# Fitting a minibinder to a bacterial MobA-like NTP transferase domain protein

How can a small, soluble protein cover a surface rich in tryptophan, phenylalanine and leucine while also accommodating the arginines among them? This was the problem posed by a largely helical site on a bacterial MobA-like NTP transferase domain-containing protein. All structures here, and the direction of every change in binding, were computed and not verified by experiment.

Target sequence: MPGPRPAHSGRAMGIPAVVAAGNRGAAKAVRGQNKVFLEVGGLPLVAHVVLALQDVAEVSSVSIVGDAERLGDLFAQPELRARLSKPLRVFEQFANLYENAWESYRRLLPGAGPAGRDPASVEDEESSVLYVSGDIPFATAHEITDFVHRVREADCDYALGLVPRESMADFRPVAPGQPGIEMASFNLREGRFRQSNLHLAKPARIGNRHYIEQLYRHRHQKELGQIATLAWRLFTTERGGFAVVWYYGLMHLAGFCDRRRWFRIADWVRRRIPMARIEKGCGSLLRTRFRFVVTEVGGAAIDIDTEEDYEAANARFAEWRAAQEERAGALAAEAGTGRDAPLVGTGRDAPLVGTGRDAPLVGTGRDAPRDDGDGS

Starting binder, with 64 residues and four helices: MSDFTEEEFFEYLDDDDRELYEELKKLLPDNGVDDPAEAVLKIFRKIAGNPEEALMQLIEFAFL

Predicted starting complex, target first:
């Protein structure tokens, strides 16, 4: 049994990866079906993600949460099975996205039976899971590896990946009528960013999991009164929670100033929204040591959400895949000559940045907000 | 309609954010804002009047 011995100098504890492939709750169908099964480049979206994870040395196993029968049938196909070098598990999707993350973690702990077990020790609480969306067919092993390495340097319990807006340039249309994907981004002092759909977390060290569970349950049931009550509780009673409301308001103000062409005020406001303040706010709400981690390849940020996204990805798959492999290779060569300076950044078009921004930030896909148009 | 006063709003802010709020008020008059405190408070009263929308947007940012 000569498995690879743990390397003491490069010892990285193997990290289980969990791919989100569910279609329950708020998951949005594309072309009338679960989008992770739509095919680009001859493979379903979820298959591209699972195959990328096979090439990430730090990933010890892959689990998929979703339609277990359909996923099992997919990965039992000989062509795909032959390409799997790491253990693959499939979990039937749970009630919502929160339960998918928590219940998969419970089943990944050492000694867990089919129903999982709760964390009971410091070692369990220090156990990490890499959560990856199942609809990011352009994520490369290089970007995921880079993310994991950078997270290990950032002493934290929960890291969310970010990519600079510039890293997504290959996916934009370059001519009128050309299919493309324009992802929304948000502005911080450090630049414009989008979240990369990569999460490395110690689930047992997220102190406000109960509130997260309640939020997903009430959203799924469209219980707006309960959501409003919970929102006010979180904003006013959690230590640091109001800071998040404050920066959310400042981002709206900056967008309002942009629409009025008050560019100096908008720039002044944005210079006062440093990534570290958002990290602190998110950490306070989650009661965890939270960090953003920037990676520069960019493909992980391209999630397929609409029929238009799918059509563009299908039409331009080979071009975009080749560009991402070339970009990943170029960045790896630069890292081989010296590690790049750490980048700072924040995530996708989150509510904290310009959601509902009309002009300066990109098409967020949001309607003109009734709230944004009323008072300012 | 949320109707908190400037004093009540100020109490929710920590010291660093209070300083930022005061700086923002000074900057707004230079660009034609007649009542800078009211202009800022109007935005936050709108957020407070629709907290479910604010929270849903924050959820999409934080928990995807």
């Amino acid at each position: 049994m000569p498995g690879p011995r743990p390397a003491h100098s490069g010892r990285a504890m193997g990290i289980p990866a969990v791919v989100a492939a569910g279609n329950r709750g708020a998951a949005k169908a594309v072309r009338g079906q679960n989008k992770v099964f739509l095919e680009v480049g001859g493979l379903p979206l979820v298959a591209h993600v699972v195959l990328a994870l096979q090439d990430v040395a730090e990933v010890s196993s892959v689990s998929i949460v979703g339609d277990a029968e359909r996923l099992g049938d997919l990965f039992a196909q000989p062509e795909l099975r032959a390409r799997l070098s790491k253990p693959l598990r499939v979990f039937e999707q749970f009630a919502n996205l929160y339960e998918n993350a928590w219940e998969s973690y419970r089943r990944l702990l050492p000694g867990a039976g089919p129903a999982g077990r709760d964390p009971a020790s410091v070692e369990d609480e220090e156990s990490s899971v890499l959560y990856v969306s199942g609809d990011i067919p352009f994520a490369t092993a290089h970007e995921i590896t880079d993310f994991v390495h950078r997270v290990r340097e950032a002493d934290c319990d929960y890291a969310l990946g970010l990519v600079p807006r510039e890293s997504m340039a290959d996916f934009r249309p370059v001519a009128p009528g050309q299919p493309g994907i324009e992802m929304a981004s948000f502005n911080l002092r450090e630049g414009r960013f989008r979240q990369s759909n990569l999460h490395l977390a110690k689930p047992a060290r997220i102190g406000n999991r109960h509130y997260i569970e309640q939020l997903y349950r009430h959203r799924h049931q469209k219980e707006l009164g309960q959501i409003a009550t919970l929102a006010w509780r979180l904003f006013t009673t959690e230590r640091g929670g109001f800071a998040v409301v404050w920066y959310y308001g400042l981002m709206h103000l900056a967008g309002f100033c942009d629409r009025r062409r008050w560019f100096r005020i908008a720039d002044w406001v944005r210079r006062r929204i440093p990534m570290a303040r958002i990290e602190k706010g998110c950490g306070s709400l989650l009661r965890t040591r939270f960090r953003f981690v920037v990676t520069e390849v960019g493909g992980a940020a391209i999630d397929i959400d609409t029929e238009e996204d799918y059509e563009a990805a299908n039409a331009r798959f080979a071009e975009w895949r080749a560009a991402q492999e070339e970009r990943a290779g170029a960045l790896a060569a630069e890292a081989g000559t010296g590690r790049d300076a750490p980048l700072v950044g924040t995530g996708r078009d989150a509510p904290l940045v310009g959601t509902g921004r009309d002009a300066p930030l990109v098409g967020t896909g949001r309607d003109a907000p009734r709230d944004d148009g009323d008072g300012s | 309609m949320s109707d908190f006063t400037e004093e009540e709003f100020f109490e929710y802010l920590d010291d660093d954010d209070r300083e930022l709020y005061e700086e923002l008020k000074k900057l707004l008059p230079d660009n034609g804002v007649d009542d800078p405190a009211e202009a800022v408070l109007k935005i936050f009263r709108k957020i407070a009047g629709n907290p479910e929308e604010a929270l849903m947007q924050l959820i999409e940012f934080a928990f995807l």

Each variant was made from and compared with the template, meaning the best design so far, which was initially the starting binder.

1. Asp17Tyr replaced a helix 2 aspartate that formed a salt bridge with target Arg277 and hydrogen bonds to target Trp246 and Tyr247. Predicted binding was far weaker, and the mutation was discarded. The complex could not be modelled reliably, but a bulky, neutral ring was probably a poor substitute for a small carboxylate beside arginine.

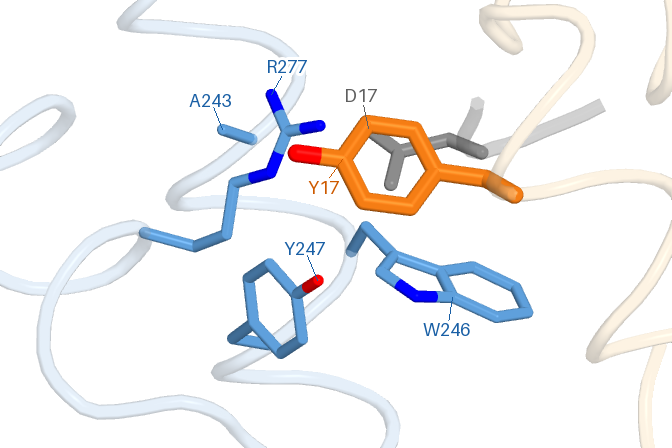
Asp17Tyr, with the old side chain in gray, the new one in orange and target residues, including Trp246, Tyr247 and Arg277, in blue. Throughout, dashed lines are the polar contacts of just the one model drawn; the text counts only contacts that most of the models share.

2. Leu24Ala shortened a helix 2 side chain that lay against target Leu253 and Trp268. Predicted affinity decreased, so the leucine stayed. No dependable binding geometry emerged. Alanine's methyl group was presumably too short to reach those hydrophobic partners.

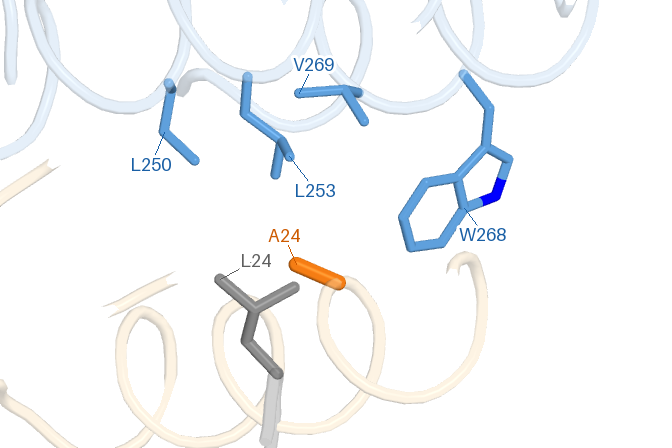
Leu24Ala with target Leu250, Leu253, Trp268 and Val269.

3. Leu20Gln changed a helix 2 leucine that touched target Trp246, Trp268 and Arg272. The mutation was predicted to strengthen binding and entered the template. Glutamine still contacted Trp246 and Arg272 and added hydrogen bonds to target Trp246 and Tyr247, while binder Asp17 lost its hydrogen bond to Trp246. The amide likely suited this spot because tryptophan and tyrosine carry polar groups on their otherwise greasy rings.

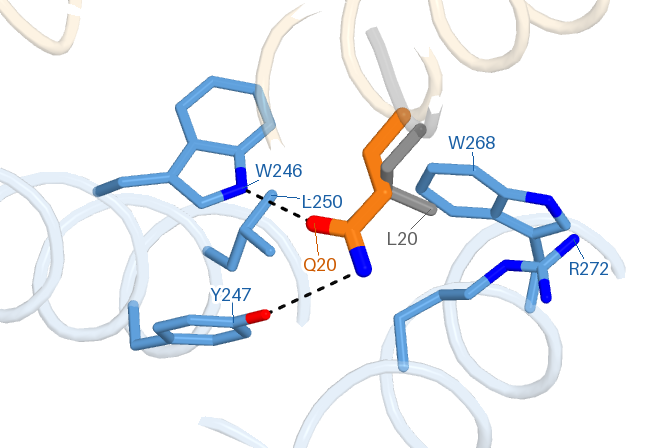
Leu20Gln with target Trp246, Tyr247, Trp268 and Arg272.

4. Asp17Trp/Glu23Trp/Phe61Gln altered two helix 2 acids, paired with target Arg277 and Arg272 respectively, and a helix 4 ring resting on target Phe186. The variant was far inferior by the score and was dropped. It could not be placed with confidence. Removing the charge pairs was a plausible cause, although no single mutation could be blamed.

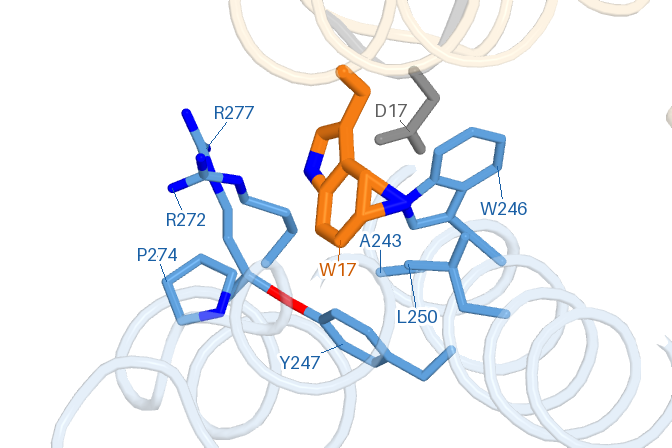
Asp17Trp with target Trp246, Tyr247, Arg272 and Arg277.

5. Phe9Met/Met56Gly/Gln57Trp involved helices 1 and 4. Binder Phe9 had contacted target Phe242 and Trp246, Met56 had met target Leu215 and Arg219, and Gln57 had hydrogen-bonded to target Tyr248. Predicted binding was weaker, and the template stood. The new tryptophan reached target Val244, Tyr248 and Met251, but binder Met9 only grazed its partners and Gly56 made no lasting contact. These losses, perhaps with glycine's tendency to loosen helices, apparently outweighed the added packing.

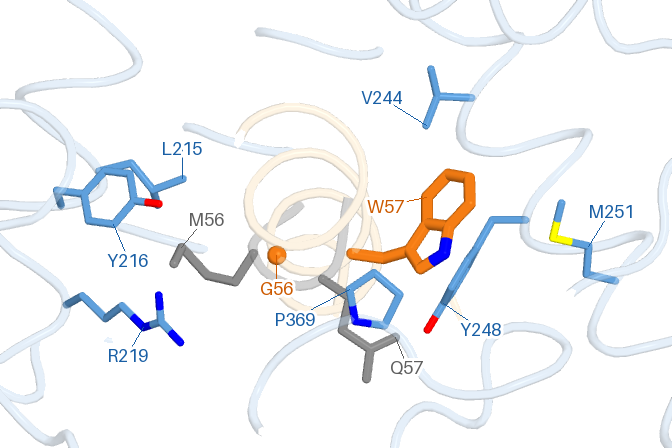
Gln57Trp and Met56Gly with target Leu215, Arg219, Val244, Tyr248 and Met251.

6. Met56Tyr exchanged the helix 4 methionine beside target Leu215 and Arg219. Predicted affinity increased, and the mutation joined Leu20Gln in the template. Tyrosine kept the same partners, and binder Leu64 gained contact with target Leu97. The contacts did not clearly explain the gain, though a rigid ring may have covered the leucine and the arginine's long side chain better than flexible methionine had.

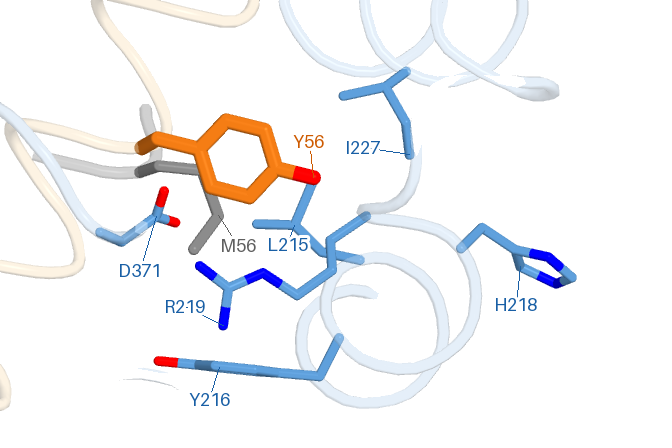
Met56Tyr with target Leu215, Tyr216, His218 and Arg219.

7. Phe9Met/Leu28Val/Ile47Asn replaced the ring on target Phe242 and Trp246, a loop leucine that brushed target Ile265, and a helix 3 isoleucine against target Tyr248. Together they were predicted to diminish binding greatly, and none was kept. With no trustworthy model of the complex, the loss of hydrophobic packing at several sites was only a likely explanation.

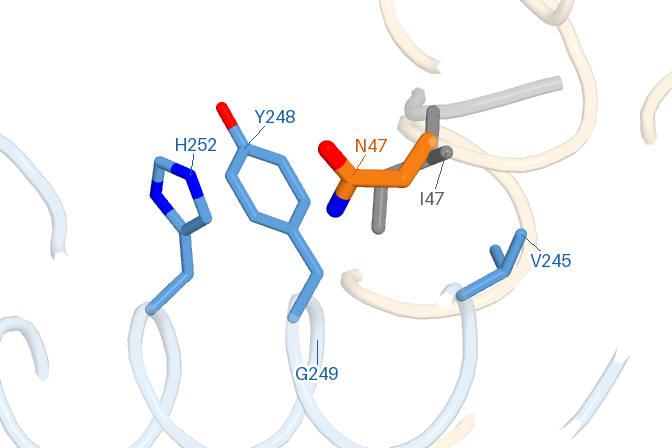
Ile47Asn with target Val245, Tyr248, Gly249 and His252.

8. Phe4Leu/Leu28Ile/Phe61Tyr changed two loop residues in faint contact with target Trp232 and Ile265 respectively, plus the ring against target Phe186 and Phe292. Predicted affinity decreased sharply, leaving the template unchanged. The bound arrangement was uncertain. Tyrosine's hydroxyl may have been costly among nonpolar rings, but the loop mutations could also have disturbed the binder's shape.

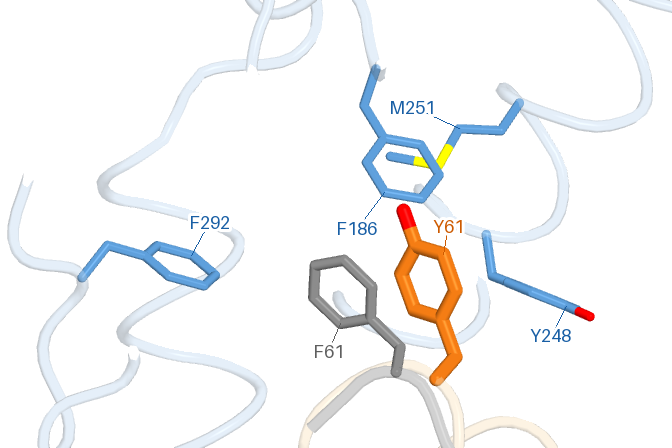
Phe61Tyr with target Phe186, Tyr248, Met251 and Phe292.

9. Asp14Asn/Asp16Glu/Leu24Asn affected two aspartates paired with target Arg277 and the leucine on target Leu253 and Trp268. Predicted binding was much weaker, and the variant was set aside. New contacts could not be assigned. An amide at binder position 24 probably served those hydrophobic partners poorly, although changing the acids may have contributed.

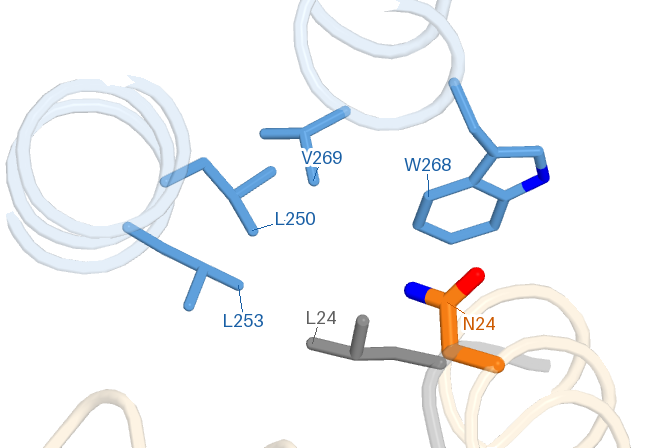
Leu24Asn, overlaid on the template's pose, with target Leu250, Leu253, Trp268 and Val269.

10. Leu24Ile substituted an isomer for the same leucine next to target Leu253 and Trp268. Predicted affinity was essentially unchanged, and the template retained leucine. Isoleucine held both partners and also reached target Trp246, while binder Asp17 regained its hydrogen bond to that residue. Hydrophobic bulk seemed to matter more here than branching, and the extra contacts brought no evident benefit.

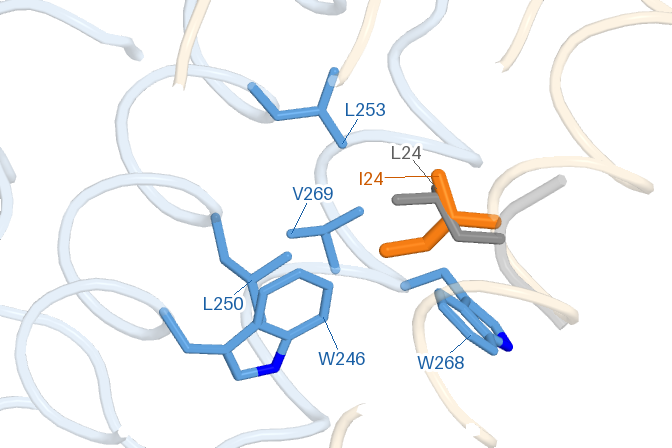
Leu24Ile with target Trp246, Leu253 and Trp268.

11. Tyr12Lys replaced a helix 1 ring that spanned target Trp232, Thr236 and Phe242. This lone mutation was predicted to weaken binding severely and was rejected. Lysine kept only the contact with Phe242. A slender, charged chain was presumably unable to cover this aromatic patch as the broad ring had.

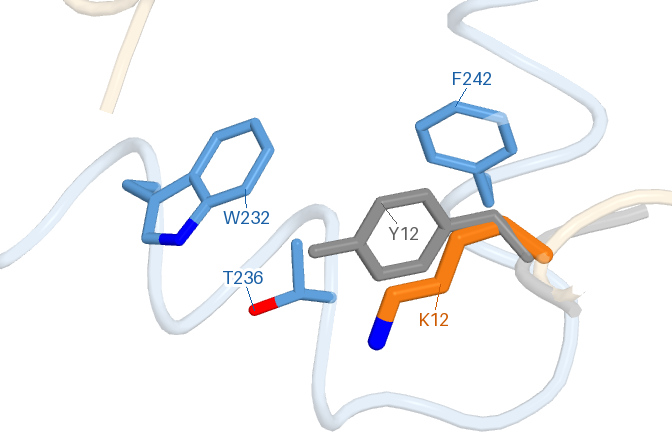
Tyr12Lys with target Trp232, Thr236 and Phe242.

12. Asn31Ser/Ala48Val/Phe61Tyr altered a loop residue on target Trp262 and Ile265, a helix 3 alanine on target Trp232, and the ring on target Phe186 and Phe292. The variant was inferior by the score and was not carried forward. Serine retained only Trp262, valine stayed on Trp232, and tyrosine left both phenylalanines and merely skimmed target Ala368. That departure suggested a hydroxyl was unwelcome in the nonpolar patch, though its effect was not isolated.

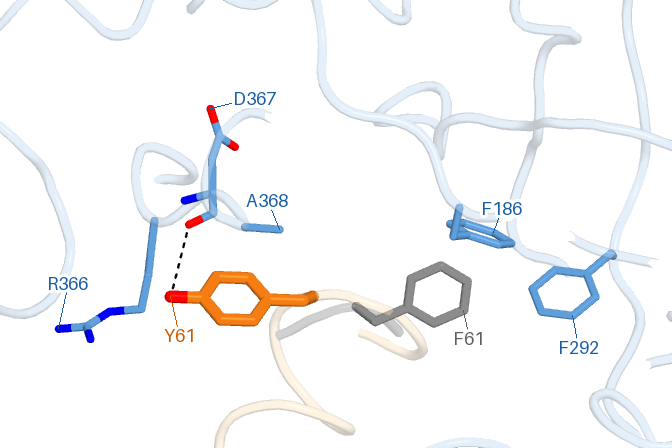
Phe61Tyr with target Phe186, Phe292 and Ala368.

13. Leu24Ala, now in the template carrying Gln20 and Tyr56, again trimmed the side chain touching target Leu253 and Trp268. Predicted binding was far weaker, so leucine remained. As in variant 2, the binder had no reliable placement. The intervening gains apparently could not compensate for missing bulk here.

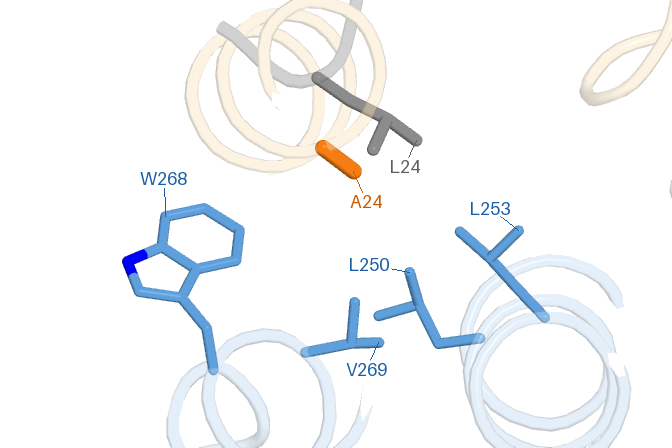
Leu24Ala with target Leu250, Leu253, Trp268 and Val269.

14. Phe9Glu/Leu27Met/Phe44Leu changed the ring on target Phe242 and Trp246, a helix 2 leucine on target Trp268, and a helix 3 ring over target Val245, Trp246 and Gly249. A large decrease in predicted affinity ruled the variant out. Its contacts were uncertain, but removing aromatic neighbors of target Trp246 and introducing a charge there was a plausible cause.

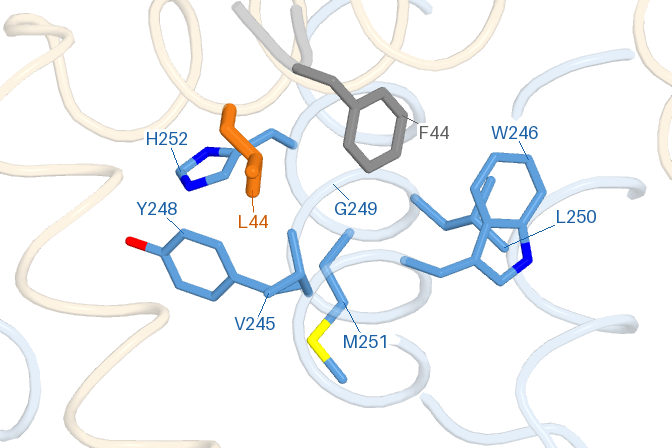
Phe44Leu, overlaid on the template's pose, with target Val245, Trp246 and Gly249.

15. Leu58Ile/Ile59Phe/Phe61Met lay entirely in helix 4. Binder Leu58 had touched target Phe235, Val244 and Leu285, Ile59 had met target Tyr216, and Phe61 had rested on target Phe186 and Phe292. The combination was predicted to boost binding, and all three mutations entered the template. Ile58 kept target Phe235 and Val244, Phe59 reached target Ile212, Leu215 and Leu286, and Met61 moved to target Leu160. Reshaping this face while keeping it nonpolar probably improved the fit, even though binder Glu23 lost its salt bridge to target Arg272.

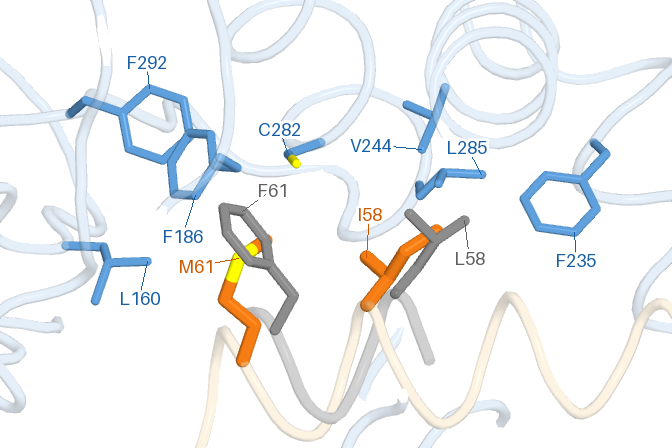
Phe61Met and Leu58Ile with target Leu160, Phe186, Phe235, Val244 and Phe292.

16. Ala39Val/Ile43Val/Ala62Val involved helices 3 and 4. Binder Ala39 had lacked a consistent partner, Ile43 had touched target Leu253, and Ala62 had lain against target Tyr158, with backbone hydrogen bonds to it and target His199. Predicted binding was stronger, and the variant became the template. Val39 met target Phe256, Val43 sat on target Gly249, and Val62 contacted target Cys282 and Phe292. In a binder loop, Leu28 and Pro29 gained target Trp262, and Asp34 paired with target Arg260. Wider hydrophobic coverage may have helped, but the credit could not be divided among the mutations.

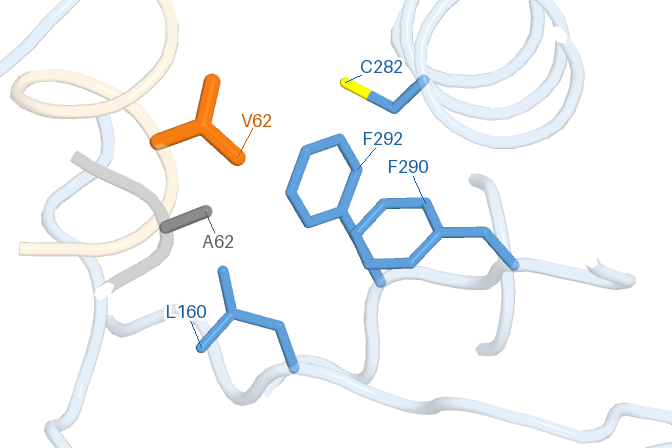
Ala62Val, with the previous binder overlaid on the new pose, beside target Leu160, Cys282, Phe290 and Phe292.

Variant 16 was the best design overall, carrying Leu20Gln/Ala39Val/Ile43Val/Met56Tyr/Leu58Ile/Ile59Phe/Phe61Met/Ala62Val. Its interface was modelled with confidence, and its predicted binding was far stronger than that of the starting binder.

Final sequence: MSDFTEEEFFEYLDDDDREQYEELKKLLPDNGVDDPAEVVLKVFRKIAGNPEEALYQIFEMVFL

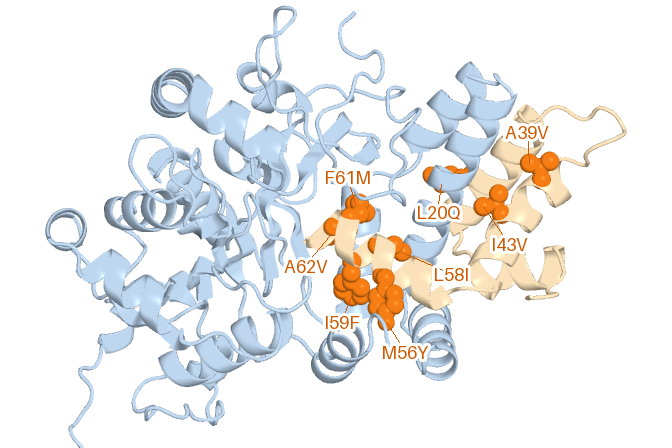
The final complex, with the target in pale blue, the binder in pale orange and side chains that differ from the start as orange spheres.

Overall, the predictions favored a broad hydrophobic binder face with polar groups placed where the target offered partners. Single mutations gave the clearest guidance: an aromatic ring at binder position 12 for target Trp232 and Phe242, aspartate at 17 for target Arg277, glutamine at 20 to hydrogen-bond with target Trp246, leucine or isoleucine at 24 for target Leu253 and Trp268, and tyrosine at 56 for target Leu215 and Arg219.

Combined mutations, with less certainty, supported keeping phenylalanines at binder positions 9 and 44 around target Trp246, and using nonpolar side chains at binder positions 39, 43, 47, 58, 59, 61 and 62. The predictions argued against lysine at 12, bulky rings at 17 and a small side chain at 24, and more tentatively against glycine at 56 and polar groups at 24 or 61.